The target was a chorismate--pyruvate lyase family protein from Halomicrobium salinisoli.

Target sequence: MAEDSELRRLLTELQEVCDPPLSPAERILLTTDGTVTRALESLALAPVDVDIVRREVENSTLYRCVTLEPESSRPAITAKTEVDLDAVGGALERKLLSDHRGLGRLLYEGEFETRRDIREIDYQKEAPRFVSESRGPYLTRWYTISLDGEEFTSITEYFSRPELRDLCTRSRTQGQK

Starting binder: MILLVNYENLATGRNRPKRIPVPAGVRTAEEVRRVFDAELPGQDPTSDAFERFLRRVRLALRR

This is the structural model for those sequences.
């Protein structure tokens, strides 16, 4: 890759600590600005179930923790989202409170003008709390989303490396003649 | 320098950004450990949280 970008630098440094090194699918997932649910559906060639592990509203903050599970697979991605409901207001607040789908899909469908800032990409051995059935190690991505220059949400995603590897192996086998 | 980190609260499972001051002269893993222990006392000692913190400090120092 010829681009000299901060994100590519972070990936290169992360690859130095990962064993095995980052796969192409992992590099795409960590850097995509599209929805991870659709990306995961493409990797699995199957629908992805969204299971809400926790959902709380307290002091005008919406917290959600969800797992993304491809059909016939264990959870591959855990996503934790915190949203400042006072910062979003209006139609987006109503959609977030009434719609259990992913935040990225809601923002895209609603034509909201947002800016995504990736804060960290990392590697960890430990499972996120309350999702102990997923398998480690994990790749993590932490990013924030701003609306009209105001940061309103913080998202932390955990990618199970064993589950992603299994999906990529299964999809390759399914594609053989 | 100030590092913005996003560590999980062990009791709630929620991630909370925190601003961590790292003194300018800090260089060795032992010195980083002392900062980590002082600023993040609630982390699970069996987790890899320190390894991740050390990587963040080293990345910031490479500028």
């Amino acid at each position: 890759m010829a681009e000299d970008s901060e994100l590519r630098r972070l990936l290169t440094e992360l690859q130095e600590v990962c064993d095995p090194p980052l796969s192409p699918a992992e590099r795409i997932l960590l850097t995509t600005d599209g929805t991870v649910t659709r990306a995961l559906e493409s990797l699995a060639l199957a629908p992805v179930d969204v299971d809400i592990v926790r959902r709380e509203v307290e002091n005008s903050t919406l917290y959600r923790c969800v797992t993304l599970e491809p059909e016939s697979s264990r959870p591959a991605i855990t996503a934790k989202t915190e949203v400042d409901l006072d910062a979003v207001g209006g139609a987006l607040e109503r959609k977030l409170l009434s719609d259990h789908r992913g935040l990225g899909r809601l923002l895209y469908e609603g034509e909201f003008e947002t800016r995504r800032d990736i804060r960290e990409i990392d590697y960890q051995k430990e499972a996120p709390r309350f999702v102990s059935e997923s398998r480690g190690p994990y790749l993590t991505r932490w990013y924030t989303i701003s609306l009209d220059g105001e940061e309103f949400t913080s998202i932390t995603e955990y990618f199970s490396r064993p589950e992603l590897r299994d999906l990529c192996t299964r999809s390759r086998t399914q594609g053989q003649k | 320098m100030i590092l913005l980190v996003n560590y999980e609260n062990l009791a709630t499972g929620r991630n909370r950004p925190k601003r961590i001051p790292v003194p300018a002269g800090v260089r060795t893993a032992e010195e980083v450990r002392r900062v980590f222990d002082a600023e993040l006392p609630g982390q699970d000692p069996t987790s890899d949280a320190f390894e991740r913190f050390l990587r963040r400090v080293r990345l910031a120092l490479r500028r």

All structures and effects on binding described here came from computation, not experiment.

## Candidate 1

The first binder substitutions were V5→Y, N6→F and N15→Q. V5 grazed target W142, N6 lay against it and hydrogen-bonded to T156, and N15 hydrogen-bonded to target K80 and Y158. Predicted binding worsened sharply. No reliable complex emerged, leaving the cause open.

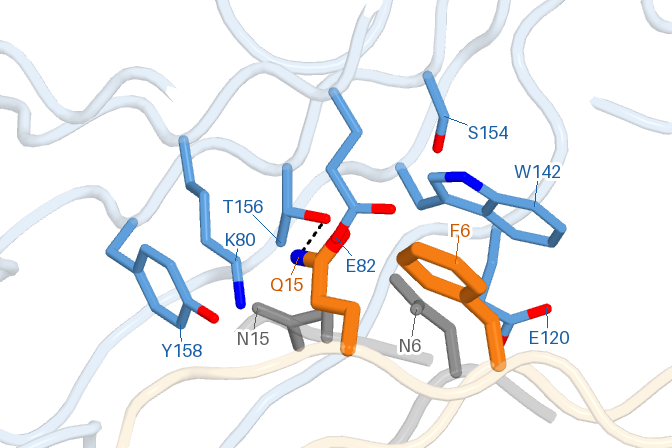
N15→Q and N6→F near target K80, W142 and T156, with old side chains gray, new ones orange and target residues blue. These views use one predicted model apiece and draw its polar contacts as dashes; the text goes by what most predictions agree on, which may be fewer bonds.

## Candidate 2

E8→N, R14→Y and D48→K replaced binder residues that paired with target K80, paired with E82, and hydrogen-bonded to the K125 backbone, respectively. With these, the target was expected to be held far more weakly. The binder had no convincing placement, possibly because two salt bridges were removed together.

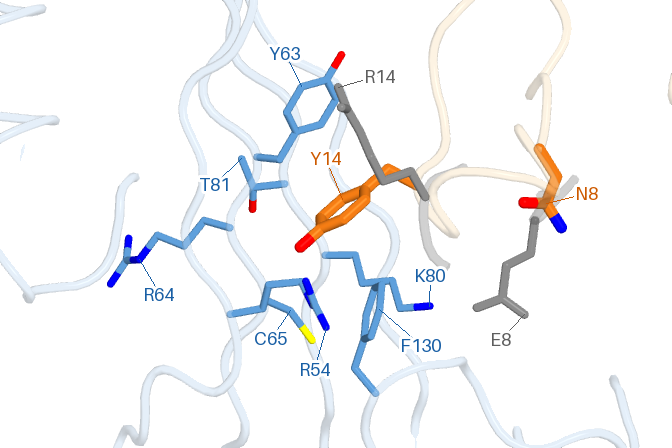
R14→Y and E8→N near target Y63, K80 and F130.

## Candidate 3

Next came T12→F, G13→Y and R56→Y. T12 brushed target F130, the G13 backbone hydrogen-bonded to target K80, and R56 paired with target E120. For predicted binding, the set was very harmful. No dependable pose resulted; a tyrosine may not fit where glycine approached so closely.

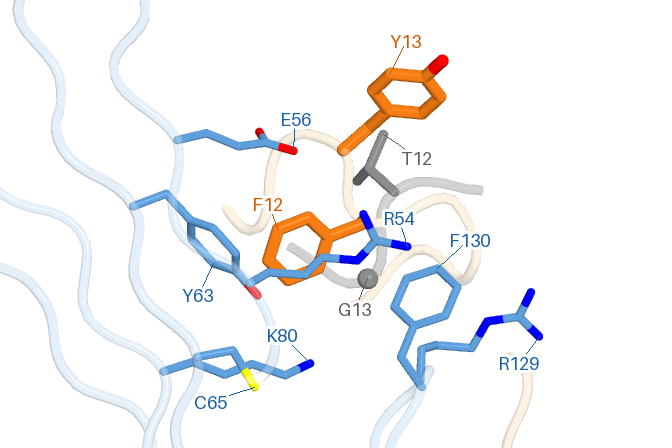
G13→Y and T12→F, overlaid on the baseline pose, near target K80 and F130.

## Candidate 4

L10→V, N15→R and L59→A altered a residue whose backbone bonded to target R129, the asparagine bonded to target K80, and a leucine against target E13. The computed call was strongly unfavorable. The pose was uncertain, although an arginine beside K80 might invite repulsion.

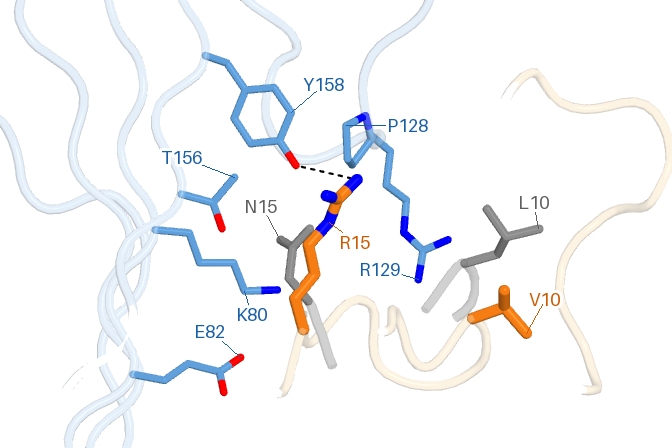
N15→R and L10→V near target K80, R129 and Y158.

## Candidate 5

L4→Y and N15→D came with R55→E. L4 rested on target W142, N15 bonded to target K80 and Y158, and R55 paired with target D122. Modelled binding fell steeply. No trustworthy complex formed, perhaps because the charge reversal set an acid against D122.

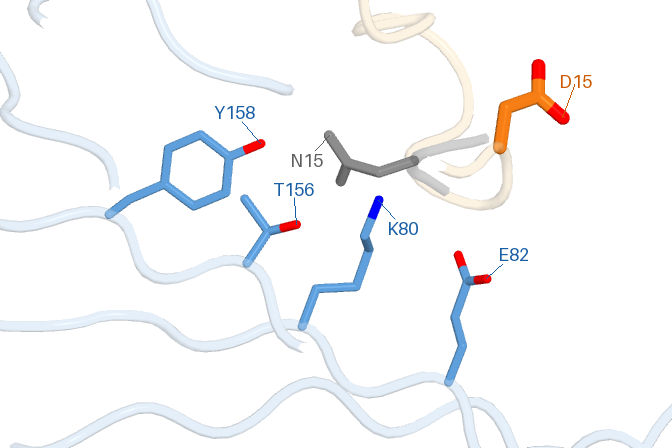
N15→D near target K80, E82, T156 and Y158.

## Candidate 6

This candidate combined L10→W, R14→W and R52→K. L10 bonded through its backbone to target R129, R14 touched target Y63 and paired with E82, and R52 leaned on target Q124. The target was predicted to be held more tightly, and all three substitutions entered the baseline.

W14 spread across target R54, E56, Y63, R64, C65, K80 and F130, hydrogen-bonding to E56. W10 kept the backbone bond and added packing against R129. K52 paired with target E120 and hydrogen-bonded to Q124 and T140. The broad indole surface at position 14 plausibly outweighed the lost salt bridge, though its contribution was not isolated.

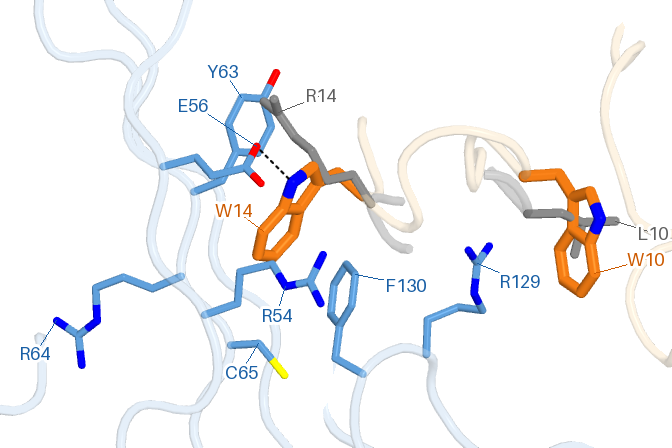
R14→W and L10→W near target R54, E56, Y63, R129 and F130.

## Candidate 7

L4→K, R16→H and L59→I followed. In the baseline, L4 touched target R119 and W142, R16 skimmed target E82, and L59 covered target R9, L10 and E13. For predicted binding, these were harmful. H16 reached target Y63, but K4 put positive charge near R119 and I59 retained only E13. Repulsion and reduced packing may both have mattered.

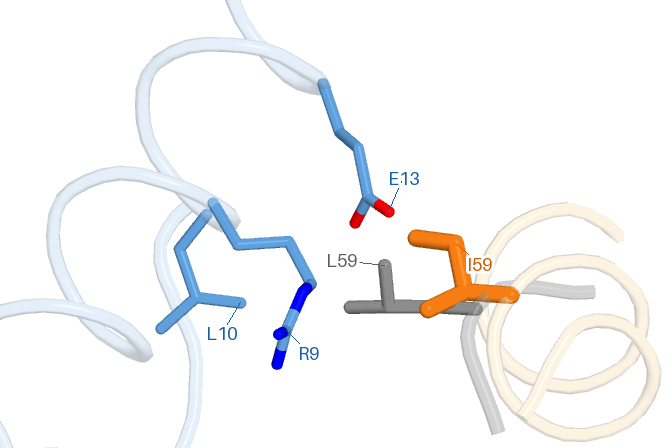
L59→I beside target R9, L10 and E13.

## Candidate 8

N6→S, D44→E and L59→R changed the asparagine bonded to target T156, an acid near target E126, and the leucine over target R9, L10 and E13. The computed call was neutral, and the baseline stood. S6 still touched target W142 but lost the hydrogen bond, E44 had no lasting contact, and R59 paired with target E13 and E120. Those pairs may have offset the losses, which included binder K52's pairing with E120.

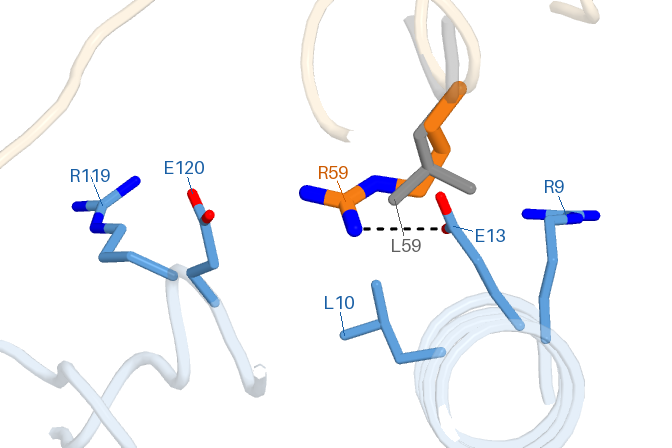
L59→R near target R9, L10, E13 and E120.

## Candidate 9

E8→K, K52→Q and R55→E altered the binder's salt-bridge partners for target K80, E120 and D122, respectively. Predicted binding dropped heavily. No credible pose was found; both charge reversals probably turned attraction into repulsion.

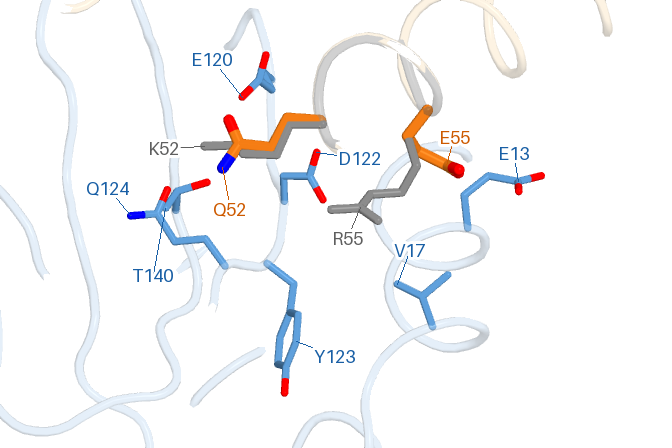
K52→Q and R55→E, overlaid on the baseline pose, near target E120, D122 and Q124.

## Candidate 10

Here E8→K accompanied D44→N and R62→K. E8 paired with target K80, D44 sat near target E126, and R62 paired with target E13. The modelled hold on the target was far weaker. The binder could not be placed reliably, and with the other changes fairly conservative, suspicion fell on the lysine facing K80.

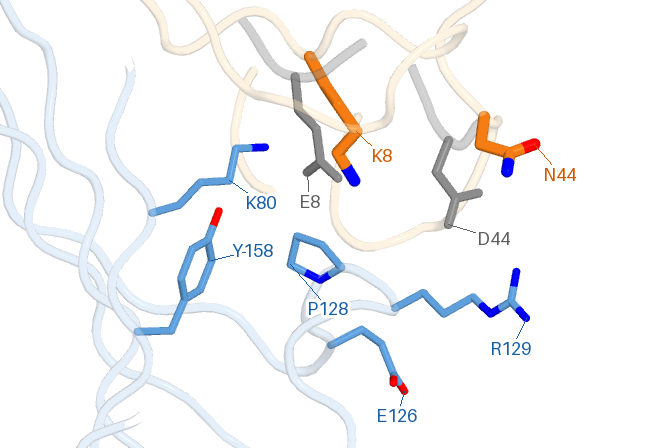
E8→K and D44→N near target K80, E126 and R129.

## Candidate 11

N6→F, P17→F and D48→Q replaced two residues lying on target W142 and an aspartate bonded to the backbone of target K125 and E126. The effect on predicted binding was severely harmful. Both phenylalanines touched W142 and Q48 stayed against the target, but the hydrogen bonds from positions 6 and 48 disappeared. Extra packing apparently could not replace them.

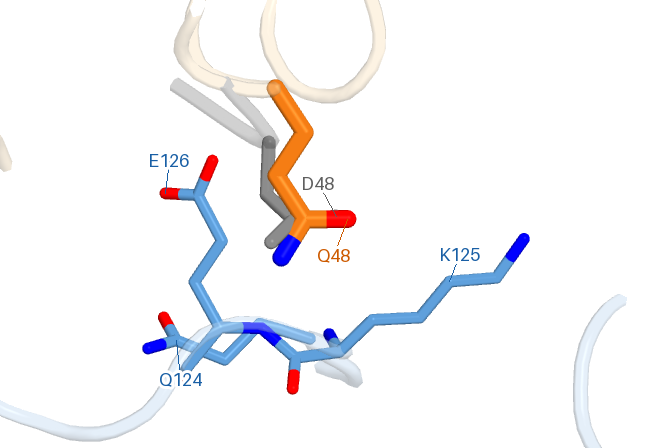
D48→Q beside target Q124, K125 and E126.

## Candidate 12

The substitutions were N15→L, P17→D and S47→D. N15 bonded to target K80, P17 rested on target W142 and S154, and S47 grazed target E126. The computed verdict was unfavorable. L15 touched K80 and T156 without hydrogen bonding, D47 made no stable contact, and D17 lay near target E82 and E151, whose negative charges likely repelled it.

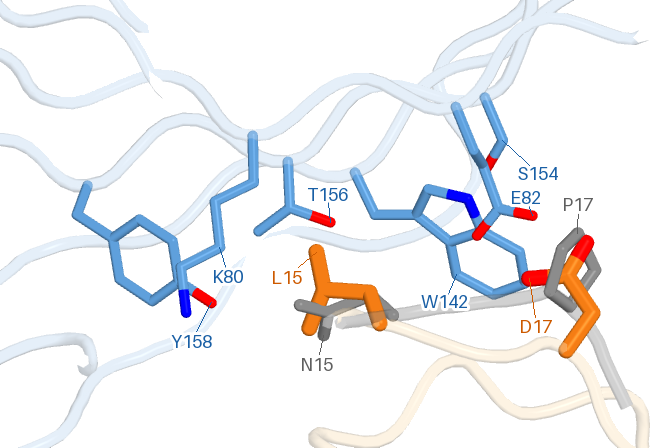
N15→L and P17→D near target K80, E82 and W142.

## Candidate 13

E8→R, R55→I and L59→Q replaced the partners of target K80 and D122 and the leucine over target R9, L10 and E13. Predicted binding declined greatly. R8 instead engaged target E120 and Q124, I55 lost steady contact, and Q59 only brushed R9 and E13. The new salt bridge seemingly could not compensate.

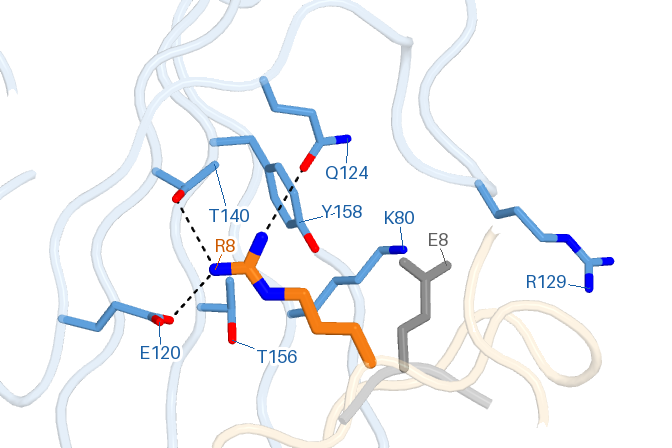
E8→R near target K80, E120 and Q124.

## Candidate 14

W14→R came with Q43→V and L59→F. W14 covered the patch around target Y63, Q43 had no regular partner, and L59 lay on target R9, L10 and E13. The target was expected to be held more weakly. V43 remained uninvolved and F59 additionally reached target E6. R14 paired with target E56 and E58 but packed only against Y63, suggesting that coverage mattered more here than charge pairing.

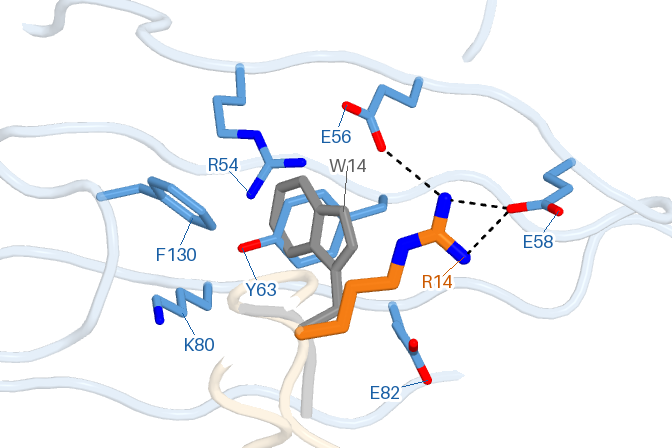
W14→R near target E56, E58, Y63 and F130.

## Candidate 15

N6→W, R16→F and R56→L changed residues that bonded to target T156, skimmed E82 and paired with E120, respectively. For modelled binding, they were very damaging. The binder shifted: W6 settled around target F152, F16 and L56 made only glancing contacts, and binder E8 lost target K80. The bulky tryptophan may have displaced the strand.

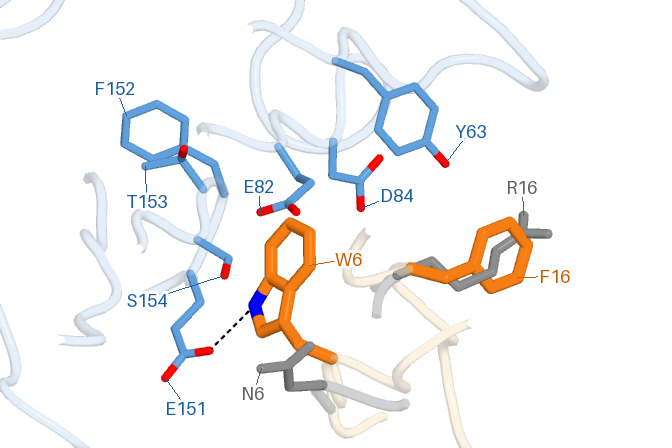
N6→W and R16→F near target Y63, E151 and F152, with the old binder overlaid on the new pose.

## Candidate 16

L4→I and P17→A, both at residues touching target W142, joined E8→K at the partner of target K80. The prediction was strongly unfavorable. No secure pose emerged, as with every candidate carrying K8, which again implicated the charge reversal.

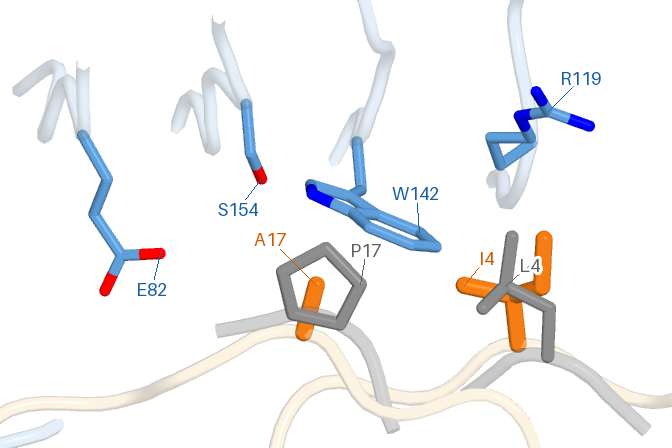
L4→I and P17→A near target R119, W142 and S154.

## Candidate 17

This candidate carried W10→E, P17→R and E30→A. W10 touched and backbone-bonded to target R129, P17 lay on target W142 and S154, and E30 had no consistent contact. Predicted binding improved, and all three were kept.

E10 preserved the backbone bond, while A30 made no steady contact. R17 retained the proline's packing partners and added a salt bridge to target E151. A positive charge probably suited this acidic spot, consistent with the earlier D17 result, but the accompanying substitutions may also have contributed.

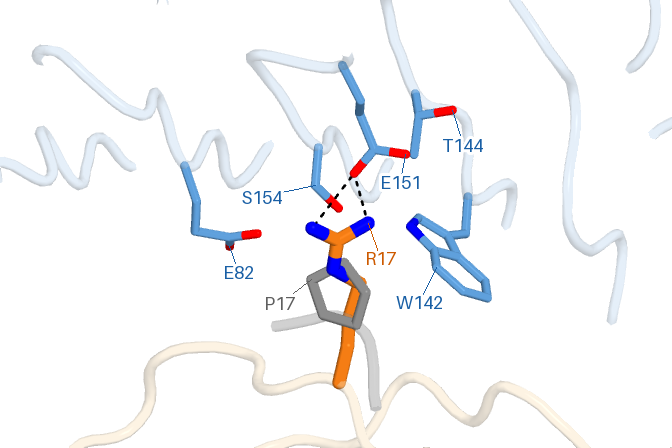
P17→R near target W142, E151 and S154.

## What the target wants

Candidate 17 was the best overall, with a confidently modelled interface and far better predicted binding than the start. Its net substitutions were L10→E, R14→W, P17→R, E30→A and R52→K.

Final binder: MILLVNYENEATGWNRRKRIPVPAGVRTAAEVRRVFDAELPGQDPTSDAFEKFLRRVRLALRR

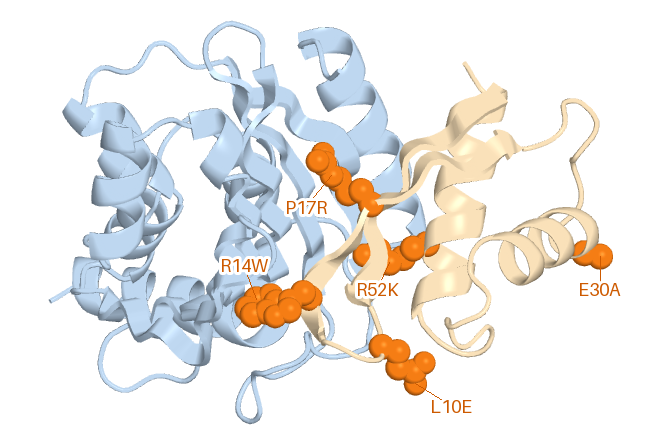
The final complex, with the target pale blue, the binder pale orange and side chains differing from the start as orange spheres.

Although no substitution was tested alone, the predictions favored a consistent arrangement. On the binder's strands, they favored tryptophan at 14 over the target's Y63 patch, glutamate at 8 against target K80, and arginine at 17 beside target E151. Small polar residues suited 6 and 15, where asparagines bonded to target T156. Position 10 and G13 contributed backbone hydrogen bonds, and L4 packed against target W142.

On the binder's second helix, they favored D48 against the target's K125 backbone, lysine at 52 near target D122 and Q124, and arginines at 55, 56 and 62 facing target D122, E120 and E13. Leucine or arginine was acceptable at 59.

The predictions argued against positive charge at 8, acids at 17 or 55, aromatic bulk at 6 or 13, and giving up W14 or N15.